The target is a bacterial SRPBCC family protein.

Target sequence: MATIRSHARVHRNADDVWKVIGDPTRIVQWFPGVTAVTVEDNIRTLTLAAGLPVFEEIVTLDNRMRRFQYRITGPLPVKYHLGTMDVIEDGEPGCLLMYSTEISPDPMAFVLDGVISEGIENLARMLNDHTEDER

Starting minibinder sequence: SASIEIFELLAEIKVYYAELKNGSLSGEEIKAKDAKIRKKLEKIKREFANNKDDFKGINEEQIDEVLEVLDKLYEKAK

The predicted pose of the binder on its target:
Amino acid sequence: MATIRSHARVHRNADDVWKVIGDPTRIVQWFPGVTAVTVEDNIRTLTLAAGLPVFEEIVTLDNRMRRFQYRITGPLPVKYHLGTMDVIEDGEPGCLLMYSTEISPDPMAFVLDGVISEGIENLARMLNDHTEDER
Amino acid sequence: SASIEIFELLAEIKVYYAELKNGSLSGEEIKAKDAKIRKKLEKIKREFANNKDDFKGINEEQIDEVLEVLDKLYEKAK
Repeated sequence: MATIRSHARVHRNADDVWKVIGDPTRIVQWFPGVTAVTVEDNIRTLTLAAGLPVFEEIVTLDNRMRRFQYRITGPLPVKYHLGTMDVIEDGEPGCLLMYSTEISPDPMAFVLDGVISEGIENLARMLNDHTEDER
Repeated sequence: SASIEIFELLAEIKVYYAELKNGSLSGEEIKAKDAKIRKKLEKIKREFANNKDDFKGINEEQIDEVLEVLDKLYEKAK
């Protein structure tokens, strides 16, 4: 079992950021390699660039805490996976994005660390660039 | 990026393994998929050797561990 975590600072209020993160379908806009997404009940299905599906279960979607958790159910060589995204108000006009993953077997953590780090960088860039009025 | 390519290849190998187990592939399809997966594994090894920064802090030992996971999945799929 391995734990990986990435973070990014966004110069927008937490509610605006949560409109993106708290909507499970908007992952297509920021997570690398995702070309399509569908959500039915608590099942999120991602489509990767080669048409390959990834199936996920939404575990937590809490608008008050601003926490989103999901698990990959297949087809990936994981024994355990829990992804967690948190939006934490920072006290400035801004917030901290935390994106962590609990995963096994351990080599899968190296792959996911690269992907979620790239994803959170894309997300932060997208959110910060959209706020041209804060410049 | 190299990390998303590894992620996608892991999924592709798992799908291929399921197809082999359920007998849904012809001999020609198996040959083609084996060749495609092998080519992608070699591409990832070359990309690591040439562009280590694209792997987001993965060192040489860690990439060898990831490649070993890929090799085991590929051999199991055969």

All structures and binding effects described here are computed, not measured.

What does p.Ile4Pro/p.Glu65Gln do to the binder? Ile4 lies in its first helix and Glu65 in its third, and neither has dependable contacts, because the starting design cannot be placed confidently on the target. The variant underperforms in silico, and its placement is also uncertain. Proline may disturb the helix, but the starting design remains the baseline without a clear structural explanation.

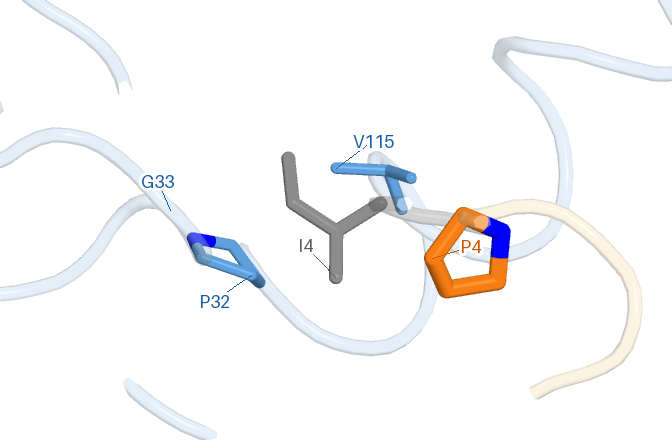
The p.Ile4Pro change beside target Pro32, Gly33 and Val115, with the old side chain gray, the new one orange and target residues blue. In every panel, a dashed line is a polar contact in that particular model; the description keeps to bonds found in a majority of the models.

How does p.Phe7Tyr/p.Glu8Asp fare? These neighbors in the first helix have no known partners on the target. Together the changes are predicted to impair binding, and the pose stays unresolved. Aspartate favors helices less than glutamate does, though the added hydroxyl of tyrosine could matter just as much.

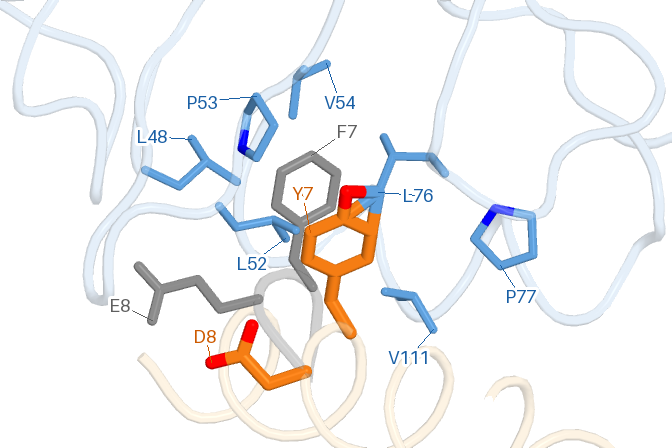
The p.Phe7Tyr/p.Glu8Asp changes near target Leu48, Leu52, Val54, Leu76 and Val111.

What about p.Ala11Asn? It puts a polar amide in place of a methyl group in the first helix, where no contact can be assigned. This variant underperforms the baseline in silico, again with no reliable pose. Asparagine's low helix propensity or its polarity may be responsible.

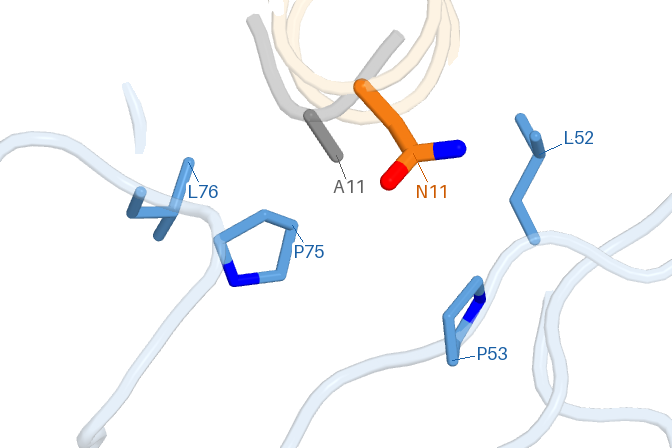
The p.Ala11Asn change near target Leu52, Pro53, Pro75 and Leu76.

What follows from p.Ile6Leu/p.Lys14Phe? Both original residues belong to the first helix and lack established contacts. The pair is predicted to impair binding. Trading a charge for an aromatic ring makes the helix more hydrophobic, yet no dependable interface emerges to explain the result.

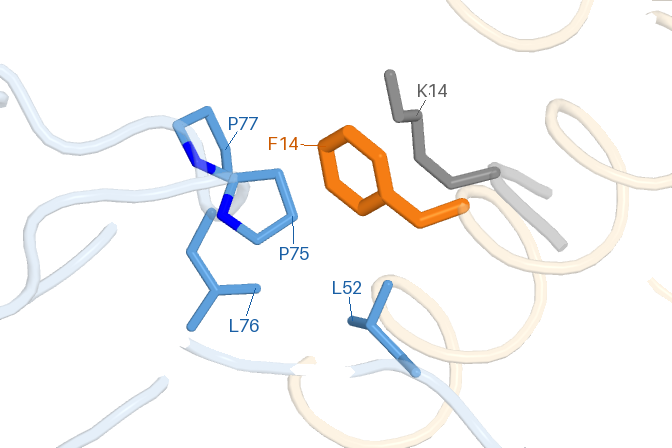
The p.Lys14Phe change near target Leu52, Pro75, Leu76 and Pro77, with the old binder laid onto the new pose.

How does the binder respond to p.Ser3Thr/p.Val66Ile? Each change adds a carbon, in the first and third helices respectively, at a position whose partners are unknown. In silico, the variant underperforms. Its position on the target is still in doubt, so contacts cannot say why.

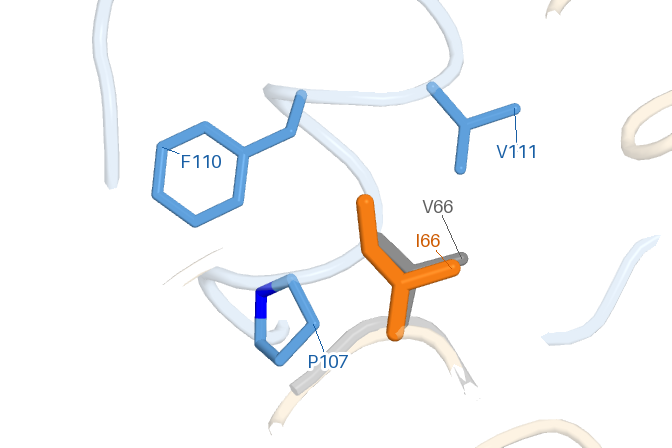
The p.Val66Ile change near target Pro107, Phe110 and Val111.

What happens with p.Ile4Val/p.Ala11Val? One first-helix side chain shrinks and another grows, neither having a defined contact beforehand. The variant is predicted to improve binding greatly and becomes the baseline. A confident pose appears, with binder Val4 against the target's loop residue Pro32, and binder Val11 against its strand residues Leu48, Leu52 and Val54. Valine plausibly fills this hydrophobic patch better than alanine and suits it better than asparagine, but the credit belongs to the two changes together.

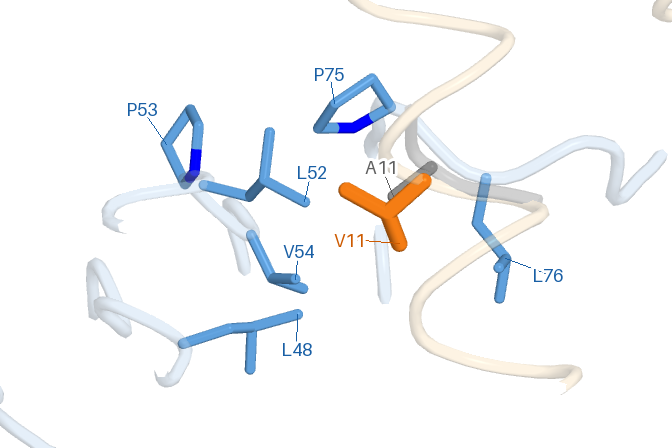
The p.Ala11Val change among target Leu48, Leu52, Val54 and Leu76.

What should we expect of p.Phe7Trp/p.Leu73Lys? Binder Phe7 nestles among the target's Leu48, Leu76, Leu112 and Val115, while Leu73, in the third helix, rests on target Pro77. The variant underperforms badly in silico, and the confident pose disappears. Tryptophan may be too large for the pocket, and lysine brings a charge to a nonpolar contact; either or both could be responsible.

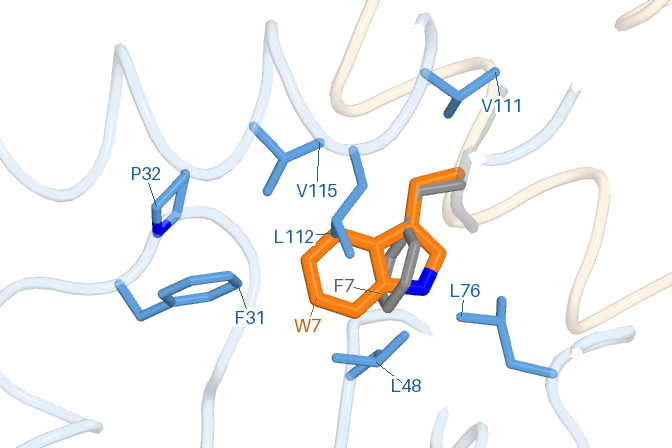
The p.Phe7Trp change amid target Phe31, Leu48, Leu76, Leu112 and Val115.

What does p.Ser1Arg do at the binder's amino terminus? Ser1 makes a hydrogen bond to Glu118 on a target helix. The change is predicted to impair binding. Although its charge is complementary, arginine only grazes Glu118, and the hydrogen bond is gone. A short hydroxyl side chain seems to fit the spacing better than a long, flexible one.

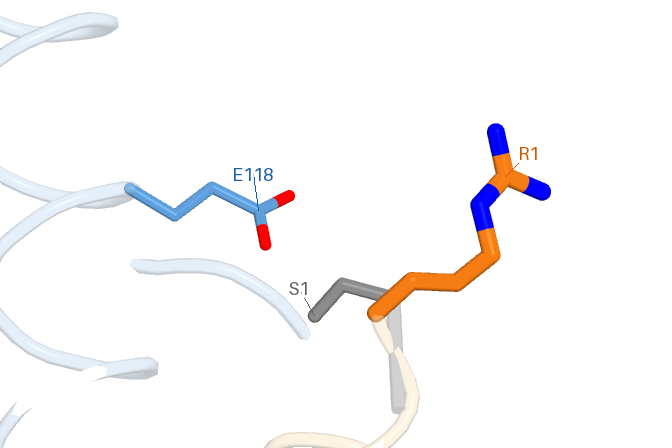
The p.Ser1Arg change beside target Glu118.

Where does p.Ile58Met lead? Ile58, in the loop before the binder's third helix, leans on the target's helical residue Phe110. This variant outperforms the baseline by a wide margin in silico and replaces it. Met58 has the same partner, so the contacts alone do not explain the gain. Its unbranched, flexible chain and polarizable sulfur may settle more closely against the aromatic ring.

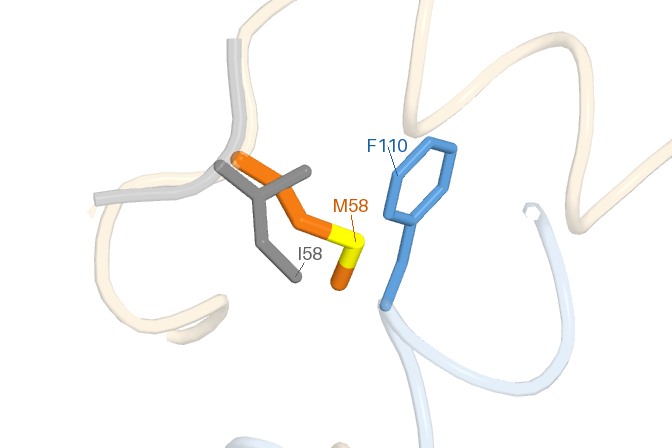
The p.Ile58Met change beside target Phe110.

How does p.Lys56Phe/p.Leu73Ala compare? In this baseline, the binder's loop residue Lys56 has no persistent partner, and Leu73 just brushes target Pro77. The combination is predicted to impair binding. Neither new residue holds a contact, and binder Val15 and Val66 lose their packing against target Leu52 and Pro107, respectively. Those distant losses suggest a shift in how the binder sits, which cannot be assigned to either change alone.

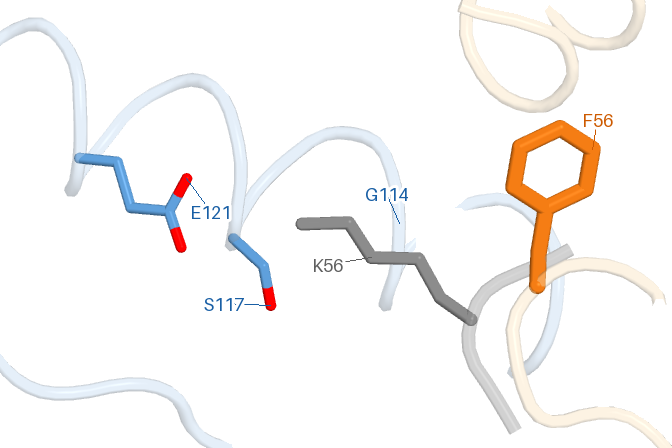
The p.Lys56Phe change near target Gly114, Ser117 and Glu121.

What comes of p.Gly57Asn/p.Val69Phe? Gly57, in the binder loop, makes no lasting contact, while Val69, in the third helix, touches target Pro107. The variant is predicted to improve binding, and both changes enter the baseline. Asn57 lies against target Asp113 and hydrogen-bonds to both it and Ser117. Phe69 spreads across target Pro77, Pro105, Pro107 and Met108, though binder Glu65 loses contact with Pro107. An amide suits polar partners and an aromatic ring stacks well on prolines, so both may contribute.

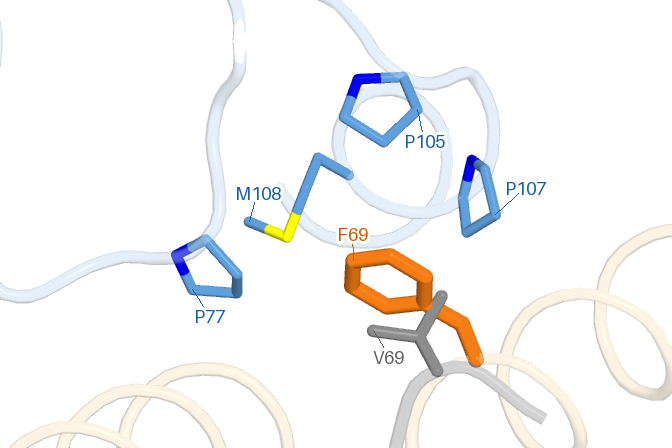
The p.Val69Phe change among target Pro77, Pro105, Pro107 and Met108.

What is the effect of p.Lys14Ala/p.Gln62Lys? Binder Lys14 lies along the target loop of Pro75, Leu76 and Pro77, and Gln62, in the third helix, touches target Phe110. The pair underperforms in silico. Lys62 keeps its partner, but Ala14 reaches only Pro75. Binder Val11 picks up target Leu76, while binder Val66 loses target Pro107. The long hydrocarbon stem of Lys14 probably supplies useful packing, although the new charge at position 62 may also count.

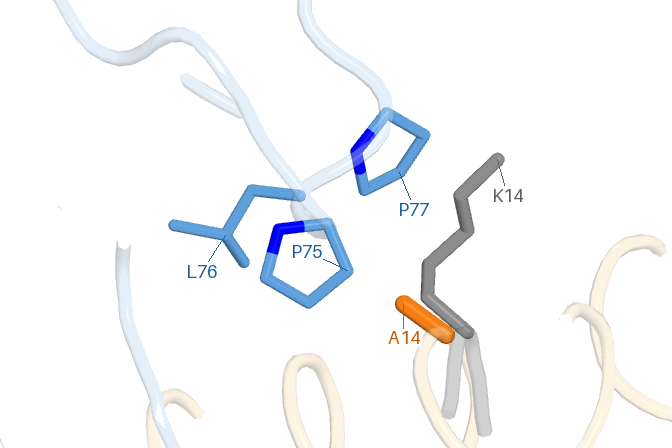
The p.Lys14Ala change beside target Pro75, Leu76 and Pro77.

What does p.Lys56Arg make of the binder loop? In the current baseline, Lys56 rests against target Gly114 and Ser117 and forms a salt bridge with Glu121. Predicted binding is essentially unchanged, and the baseline keeps lysine. Arginine retains Gly114 and the salt bridge while letting go of Ser117, which suggests that either long, positive side chain can serve.

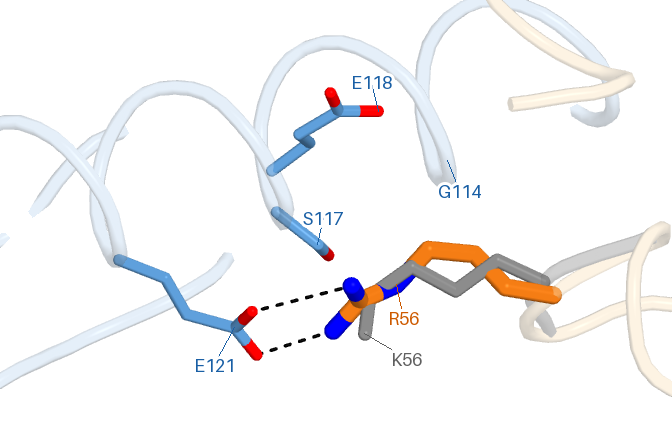
The p.Lys56Arg change near target Gly114, Ser117, Glu118 and Glu121.

And the combination p.Lys56Arg/p.Glu60Lys? Binder Lys56 starts with those same partners, while Glu60, in the third helix, has no regular contact with the target. The variant matches the baseline in silico and is not adopted. Arg56 this time preserves all the contacts of lysine, and Lys60 makes none that lasts. The charge reversal is probably tolerated because it falls outside the interface.

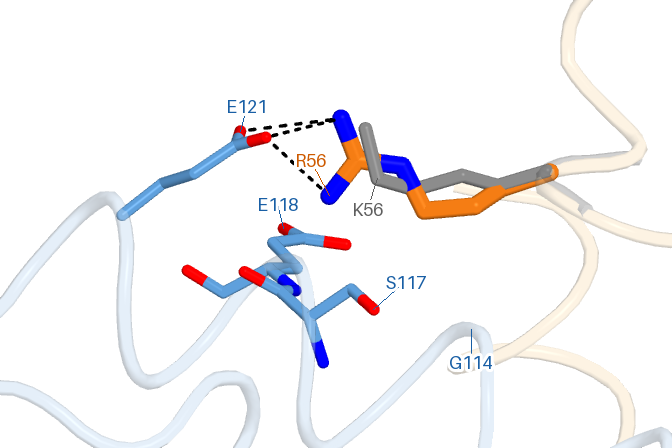
The p.Lys56Arg change, made here with p.Glu60Lys, near target Gly114, Ser117, Glu118 and Glu121.

What happens under p.Asn51Gly? Asn51 sits in a binder loop without a stable target partner. The change leaves predicted binding about where it was, so asparagine stays. Glycine makes no contact either, and any added flexibility appears to matter little here.

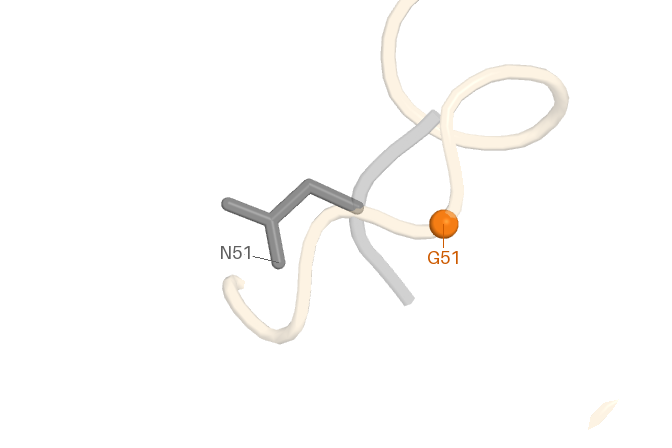
The p.Asn51Gly change, with no target residue close enough to be drawn.

How does p.Ser24Leu play out? Ser24, in another binder loop, likewise has no sustained contact. In silico the variant is level with the baseline, which stands. Leucine finds no partner, presumably because the target is out of reach.

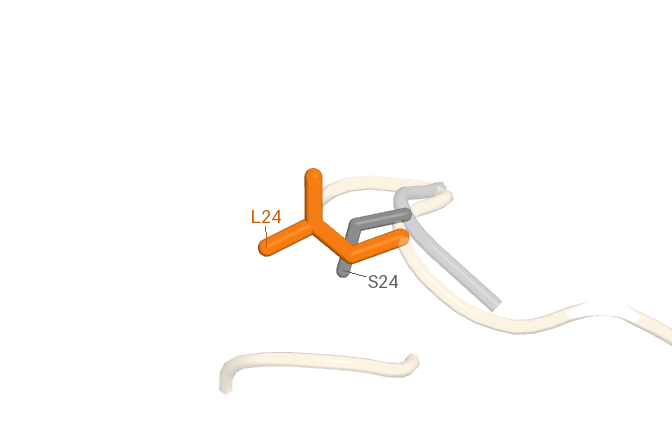
The p.Ser24Leu change, with no target residue near enough to show.

What about p.Ser1Thr/p.Lys14Ala? Binder Ser1 hydrogen-bonds to target Glu118, and Lys14 covers target Pro75, Leu76 and Pro77. The variant is predicted to impair binding. Threonine keeps the hydrogen bond, whereas alanine again retains only Pro75. Binder Val11 gains target Leu76, but binder Leu10 and Val15 lose target Pro77 and Pro75, respectively. Both variants containing Ala14 thus loosen the hold on this loop, which points toward the missing lysine, although that change is never tested alone.

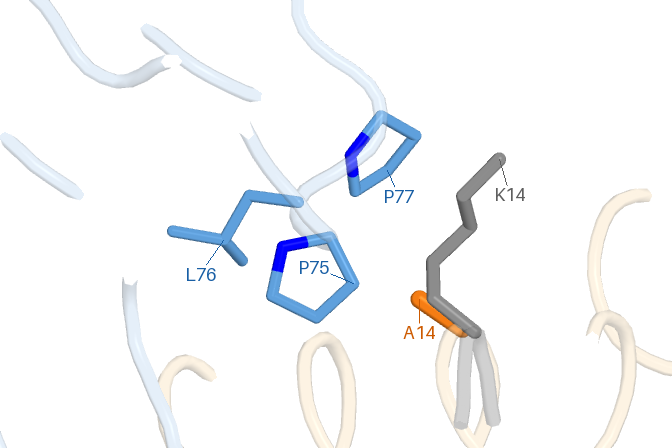
The p.Lys14Ala change, made here with p.Ser1Thr, beside target Pro75, Leu76 and Pro77.

What results from p.Lys56Arg/p.Phe69Asn? Binder Lys56 meets target Gly114, Ser117 and Glu121, while Phe69 spans target Pro77, Pro105, Pro107 and Met108. This variant underperforms severely in silico. Arg56 keeps Ser117 and the salt bridge, but Asn69 touches only Pro107, which binder Glu65 also regains. Since p.Lys56Arg alone makes little difference, the likely cause is the replacement of a broad nonpolar ring with a small polar group.

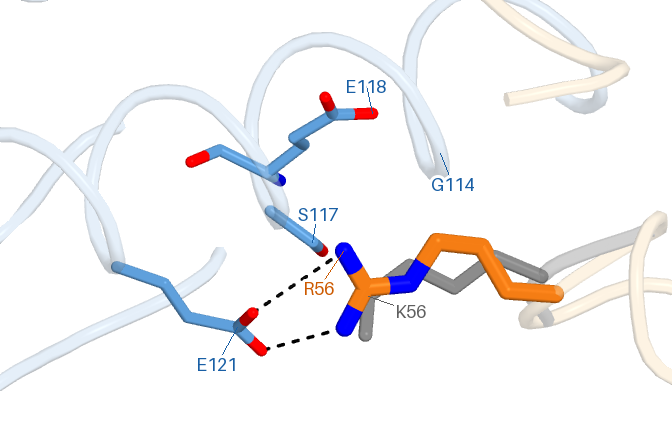
The p.Lys56Arg change, made here with p.Phe69Asn, near target Gly114, Ser117, Glu118 and Glu121.

The best design overall is therefore p.Ile4Val/p.Ala11Val/p.Gly57Asn/p.Ile58Met/p.Val69Phe. It has a confidently modelled interface and far outperforms the starting design in silico.

Final minibinder sequence: SASVEIFELLVEIKVYYAELKNGSLSGEEIKAKDAKIRKKLEKIKREFANNKDDFKNMNEEQIDEVLEFLDKLYEKAK

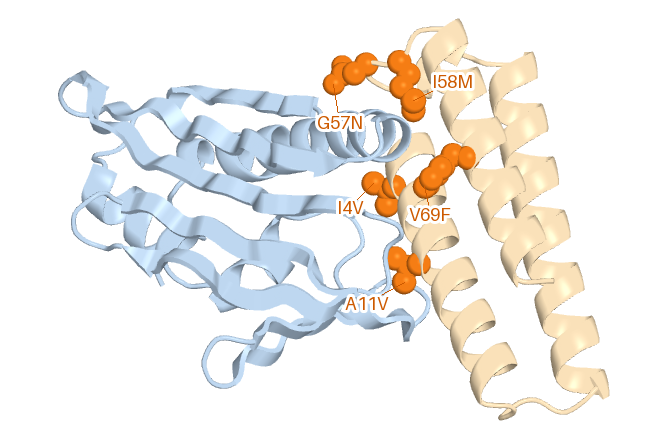
The whole final complex, with the target pale blue, the binder pale orange and the side chains that differ from the start as orange spheres.

What, then, does this target want from a binder? The predictions favor a largely hydrophobic face on the first helix. Binder Phe7 occupies the pocket of target Leu48, Leu76, Leu112 and Val115, with Val4 on target Pro32 and Val11 on target Leu48 and Val54. Binder Ile6 and Leu10 meet target Val111, and Leu10, Val15 and the long stem of Lys14 cover the target loop from Pro75 to Pro77.

Along the third helix and the loop before it, the predictions favor binder methionine at 58 against target Phe110, an aromatic ring at 69 over the target's proline-rich patch, and supporting nonpolar contacts from binder Val66 and Leu73. The polar edge is served by a small hydroxyl at binder position 1 for target Glu118, an amide at 57 for Asp113 and Ser117, and lysine or arginine at 56 for Glu121.

The predictions argue against arginine at binder position 1 and asparagine at 11 or 69. More tentatively, since these changes come only in pairs, they discourage enlarging Phe7, trimming Lys14, and shortening or charging Leu73. The changes tried at binder positions 24, 51 and 60, away from the interface, bring no predicted gain.